Mutations in a minibinder designed against the RimM PRC barrel domain

The target is the PRC barrel domain of ribosome maturation factor RimM from Lactobacillus johnsonii.

Target sequence: EGSYYFKDILNCPVYDAETGEKLGVLENIETPGANDIWEIKPEKGKSFWIPNIESVVKKVDLANKRIEVTLLEGL

Starting binder sequence: SRRELFLRMARSFEREARELARDFPDVKSVRFGSNGGGLVAGTVYVNDKVSSETMREIIREFAYLAKMFNEESGDSFTFYFYFVQV

Modelled complex:
């Protein structure tokens, strides 16, 4: 129900859960053995990587092609 | 106290992250933030010309460091990293 394959979420649009701003798309997933690390590629600019943990990745909605994340600025 | 333990672990986390960063010439700096109540986020700034292979190695090593601190705290605190190319 809340499960998904990597192939199903790659290239999914990623939004800031607080502002609604589109941050980019999910470009790649690294699996280092701890939590997965998600690469977000903005339309303009360089990739950044976020941890797939509850405090960061808030929603994965495959039906609506929407991932929502909270970035801890200055935190 | 819990606050004293958190601050001690946060300082150790920051120190070890900075030491780890020295192993990677492509890591330009690491900055830290905290919500003051049990969460420490590090941001690893990486040379934008880094190879994909080297970026994966950087990510692996920093993620493992965070994992060790989370386990050491018995998951009472949360330590993690963001990565940004600069």
């Amino acid at each position: 129900e809340g499960s998904y394959y990597f192939k199903d979420i790659l290239n999914c649009p990623v939004y800031d859960a607080e502002t609604g701003e589109k941050l980019g798309v999910l470009e790649n997933i690294e699996t280092p053995g701890a939590n997965d690390i998600w690469e977000i590629k903005p339309e303009k600019g360089k990739s950044f990587w976020i941890p797939n943990i509850e405090s960061v990745v808030k929603k994965v909605d495959l039906a609506n092609k929407r991932i929502e994340v909270t970035l801890l600025e200055g935190l | 106290s819990r606050r004293e333990l958190f601050l001690r672990m946060a300082r150790s986390f920051e120190r070890e992250a900075r030491e780890l960063a020295r192993d990677f010439p492509d890591v330009k700096s690491v900055r830290f933030g905290s919500n003051g109540g049990g969460l420490v986020a590090g941001t690893v700034y990486v040379n934008d010309k880094v190879s994909s292979e080297t970026m994966r190695e950087i990510i692996r090593e920093f993620a493992y460091l965070a994992k060790m601190f989370n386990e050491e705290s018995g998951d009472s605190f949360t330590f993690y990293f963001y990565f940004v190319q600069v």

All structures and effects on binding described here are computed predictions, not measurements.

Trial 1. With Phe83Trp applied to the binder's third strand, binding is predicted to improve. Like phenylalanine, tryptophan rests against target Ile37 and Trp49 and makes a backbone hydrogen bond with Trp49, but its larger ring probably covers this hydrophobic patch better. Binder Tyr82 also gains contact with target Leu72. The mutation is kept.

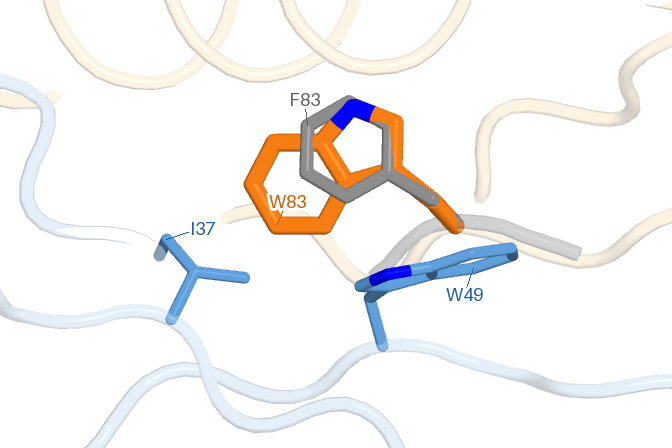
Phe83Trp beside target Ile37 and Trp49, with the old side chain gray, the new one orange and target residues blue. Only one of the repeated predictions is pictured each time, with dashes for its possible hydrogen bonds; the text follows the consensus of the predictions, so the two can differ.

Trial 2. Leu39Asp, in the second strand, is predicted to stabilize the complex. Leucine only grazes target Ser55, whereas aspartate hydrogen-bonds to it, suggesting that a polar group suits this spot. Binder Tyr80 also reaches Ser55, while binder Tyr82 loses target Pro51. Asp39 is carried forward.

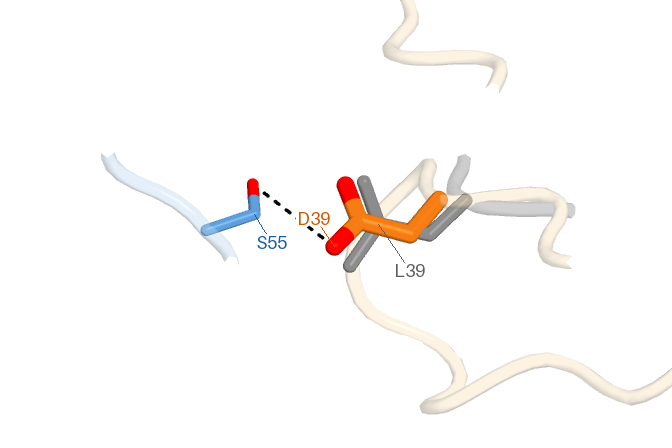
Leu39Asp with target Ser55.

Trial 3. The model suggests that Met55Phe + Arg56Tyr + Trp83Tyr + Gln85Asp leaves affinity far lower than before. The binder shifts, and Tyr83 lies against target Lys46 and Ser47, giving up Ile37, Trp49 and the backbone hydrogen bond. Binder Asp85 forms a salt bridge with Lys46 but also leaves Trp49, while the new rings in the second helix keep their predecessors' partners. Disruption around Trp49 is a plausible cause, though no mutation is isolated. The set is dropped.

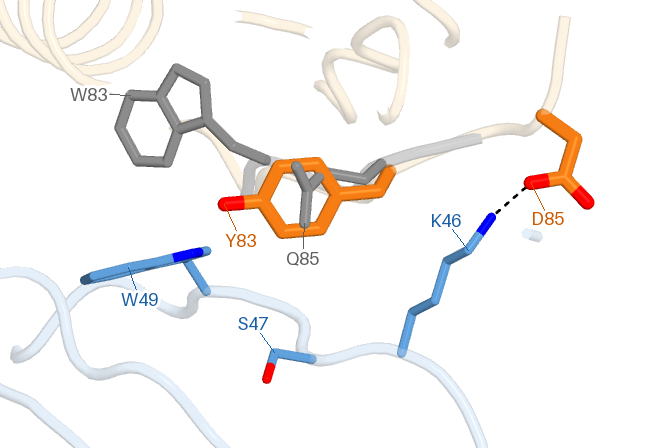
Trp83Tyr and Gln85Asp near target Lys46, Ser47 and Trp49, with the old binder laid onto the new pose.

Trial 4. In the modelled complex, the Asp39Glu + Arg56Val + Ile59Trp + Gln85Arg variant binds far less favorably than the best design so far. Glu39 keeps the bond to target Ser55, but Val56 loses target Glu30 and Arg85 loses target Lys46. Trp59, in the second helix, adds target Glu30 and Pro32 to isoleucine's contacts with Ile37 and Trp49. Its bulk may crowd the site, or the lost contacts may matter more. None is kept.

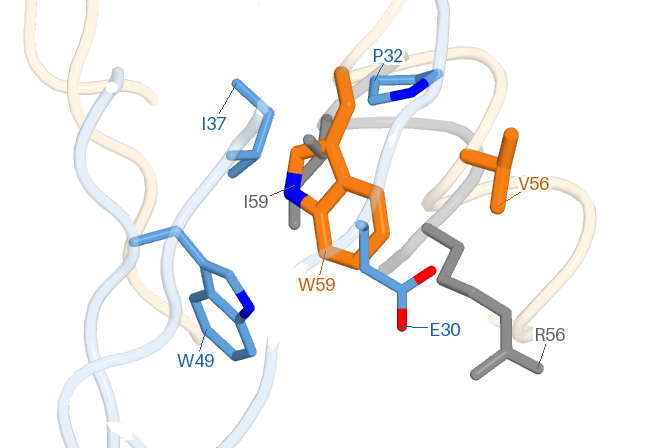
Ile59Trp and Arg56Val with target Glu30, Pro32, Ile37 and Trp49.

Trial 5. Lys67Asp + Val84Ala gives a predicted affinity gain. In the second helix, Asp67 retains lysine's contact with target Ala34 and adds a hydrogen bond to its backbone. In the third strand, Ala84 only brushes target Phe48 and Leu75, against which valine was seated. The new bond may explain the gain, but the mutations are not separated. Both are retained.

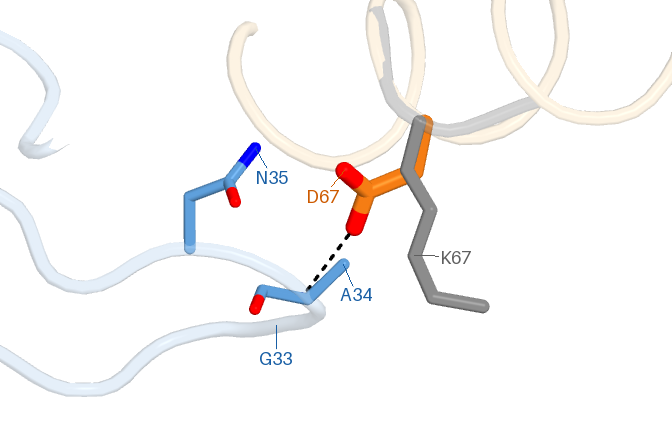
Lys67Asp beside target Gly33, Ala34 and Asn35.

Trial 6. The binder with Asp48Glu + Arg56Glu + Ala63Arg + Gln85Arg is predicted to fall far short of the best design so far. It cannot be placed reliably on the target, so its contacts are unknown. In the earlier arrangement, Glu56 would face target Glu30 and Arg85 target Lys46, both potentially repulsive pairings, and Arg63 could crowd target Pro32. The variant is discarded.

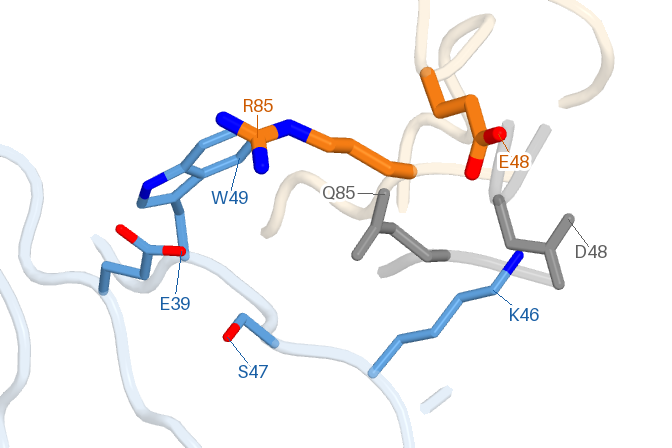
Gln85Arg and Asp48Glu with target Glu39, Lys46, Ser47 and Trp49.

Trial 7. With Tyr82Phe applied, predicted binding is about the same. This third-strand ring stays among target Ile50, Val56, Leu71 and Leu72, gaining Pro51 but losing Leu75 and Thr70, including a hydrogen bond to the Thr70 backbone. The hydroxyl therefore seems dispensable. Tyr82 remains for now.

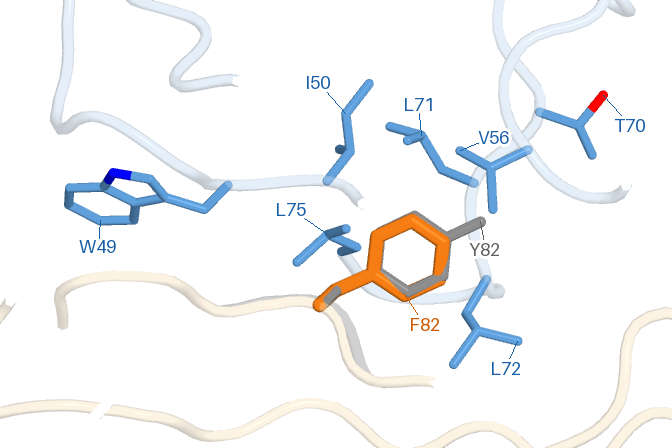
Tyr82Phe among target Ile50, Val56, Thr70, Leu71, Leu72 and Leu75.

Trial 8. Asp39Glu leaves the computed stability of the complex essentially unchanged. The longer acid still hydrogen-bonds to target Ser55, so either length appears to serve, and this mutation alone is unlikely to explain trial 4. Asp39 stays.

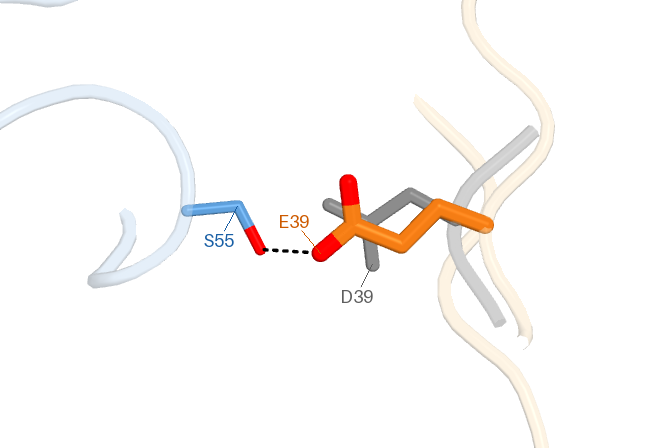
Asp39Glu with target Ser55.

Trial 9. The model suggests that Tyr82Arg lowers affinity. Arginine keeps target Ile50, Leu71, Leu72 and Leu75 and moves the backbone-directed hydrogen bond from Thr70 to Leu72, but loses contact with Val56 and Thr70. A flexible, charged side chain probably fits this hydrophobic pocket less well than a ring. It is not adopted.

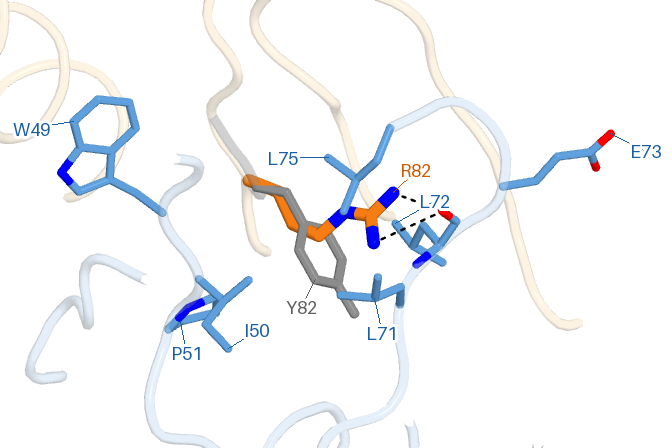
Tyr82Arg among target Ile50, Leu71, Leu72 and Leu75.

Trial 10. The Ala63Met + Phe81Met variant is modelled as binding less favorably than the best design so far. Met63, in the second helix, reaches beyond target Pro32 to Asn35 and Ile37, but binder Asp67 loses its contact and hydrogen bond with target Ala34. Binder position 81 scarcely meets target Pro51 with either side chain. Bulk at 63 may displace the target loop, although an effect of Met81 cannot be excluded. Both are dropped.

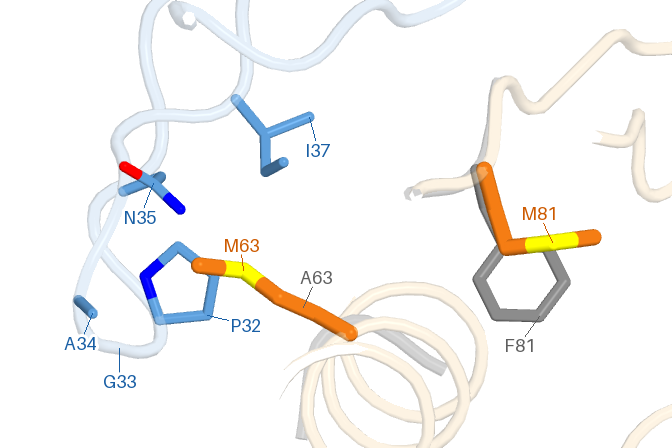
Ala63Met and Phe81Met with target Pro32, Ala34, Asn35 and Ile37.

Trial 11. Asp48Glu has no evident effect on predicted affinity. Either acid in this binder loop lies against target Lys46, and the extra length brings no new partner. Asp48 stays.

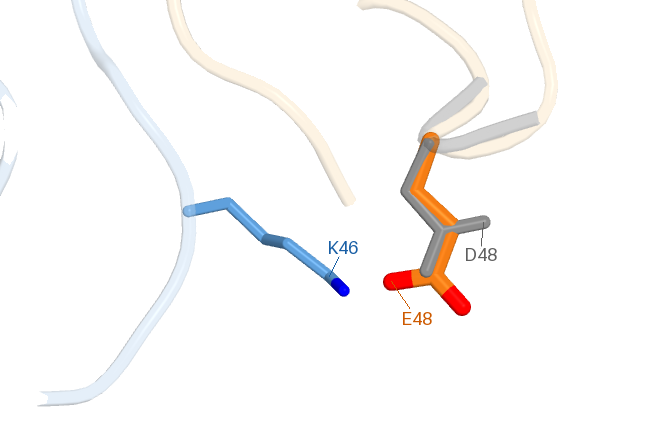
Asp48Glu with target Lys46.

Trial 12. The binder with Arg60Val is expected to roughly match the best design so far. Valine, in the second helix, touches target Pro32 as arginine does, and binder Arg56 gains a salt bridge with target Glu30. The proline contact apparently needs no charge. Arg60 is retained.

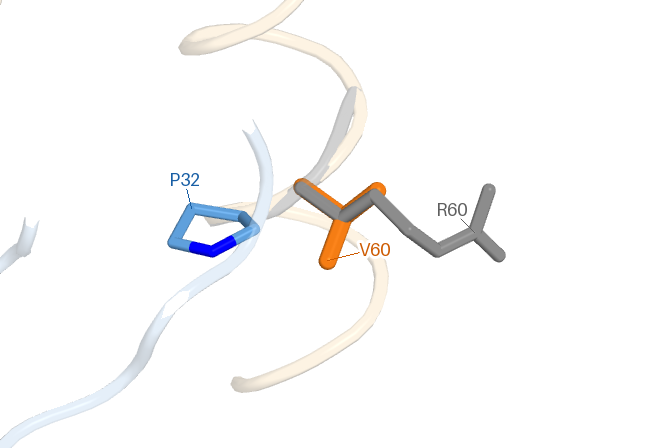
Arg60Val with target Pro32.

Trial 13. With Asn35Leu + Thr43Ile + Ala63Ser + Tyr82Phe applied, binding is predicted to strengthen. Two polar residues that hardly reach the target become hydrophobic contacts: Leu35, in a loop, meets target Thr70 and Leu72, and Ile43, in the second strand, meets target Leu72, Gly74 and Leu75. Phe82 stays in its pocket and Ser63 against target Pro32, while binder Asp39 loses its bond to target Ser55. Since Tyr82Phe alone is neutral, better coverage of the target's C-terminal leucines is a plausible, though unisolated, explanation. All four are carried forward.

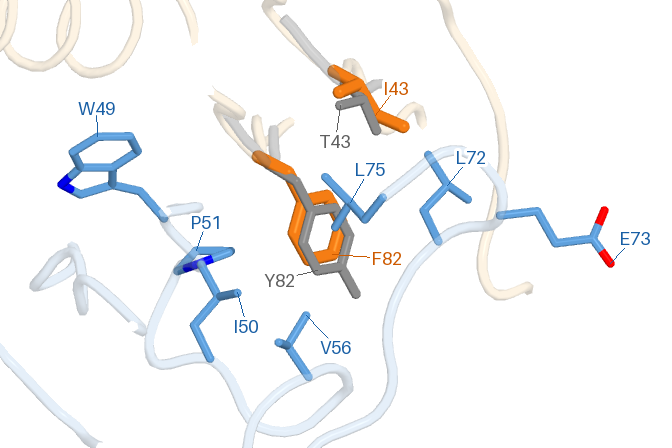
Tyr82Phe and Thr43Ile with target Ile50, Pro51, Val56, Leu72 and Leu75.

Trial 14. Phe81Arg + Phe82Asp is predicted to destabilize the complex severely, and no dependable binding arrangement emerges. Asp82 would put a short, charged group in the hydrophobic pocket formed by target Ile50, Pro51, Val56 and the C-terminal leucines. Phe81 has little target contact, but replacing it might disturb the binder's own fold. Neither is kept.

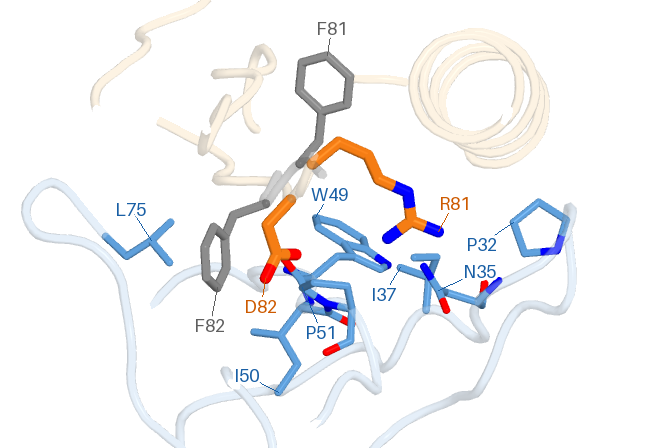
Phe82Asp and Phe81Arg laid onto the earlier design's pose, with target Ile37, Trp49, Ile50, Pro51 and Leu75.

Trial 15. The model suggests that Ile43Lys + Met55Lys leaves affinity far lower than before. The binder's position again becomes uncertain. Both mutations put charge where hydrophobic side chains meet the target, Ile43 at Leu72 and Leu75 and Met55 at Trp49, and either could be responsible. The pair is dropped.

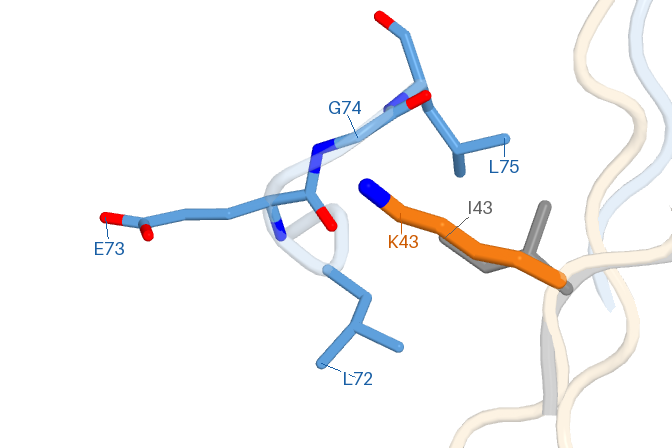
Ile43Lys laid onto the earlier design's pose, with target Leu72, Gly74 and Leu75.

Trial 16. In the modelled complex, the Tyr80Phe + Phe82Met variant binds about as favorably as the best design so far. Met82 keeps all of phenylalanine's partners, and Phe80 adds target Val56 and Leu72 to Pro51 and Ile53. In this pairing, hydrophobicity at 82 seems to suffice without a ring. The pair is not adopted.

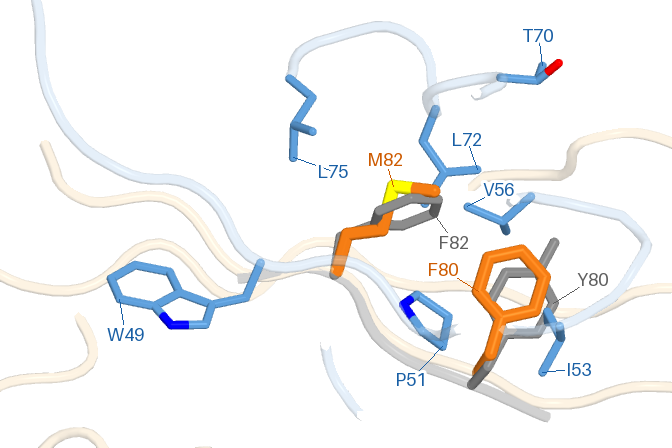
Phe82Met and Tyr80Phe with target Pro51, Ile53, Val56, Leu72 and Leu75.

The best design overall comes from trial 13 and carries Asn35Leu + Leu39Asp + Thr43Ile + Ala63Ser + Lys67Asp + Tyr82Phe + Phe83Trp + Val84Ala. It is predicted to bind far better than the starting design, with a confidently modelled interface.

Final binder sequence: SRRELFLRMARSFEREARELARDFPDVKSVRFGSLGGGDVAGIVYVNDKVSSETMREIIREFSYLADMFNEESGDSFTFYFFWAQV

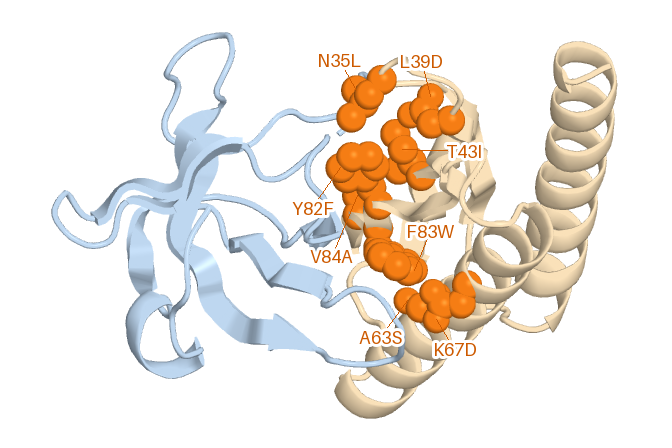
The whole final complex, with the target pale blue, the binder pale orange and side chains that differ from the start as orange spheres.

The predictions favor a binder that pairs its third strand with the target backbone at Ser47 and Trp49 and covers two hydrophobic patches. Target Ile37 and Trp49 are best met by tryptophan at binder position 83, supported by Met55 and Ile59. The patch around target Ile50, Pro51, Val56 and the C-terminal leucines suits a large, uncharged side chain at binder position 82, with a ring at 80 and aliphatic residues at 35 and 43.

At the edges, the favored design has a small residue at 63 against target Pro32, Asp67 bonded to the target Ala34 backbone, an acid at 48 and Gln85 beside target Lys46, and Arg56 beside target Glu30. An acid at 39 helps when introduced, although its bond to target Ser55 does not persist. The predictions argue against charge at 82 and, on the weaker evidence of combined mutations, against charge at 43 or 55, bulk at 59 or 63, and like charges facing target Glu30 or Lys46.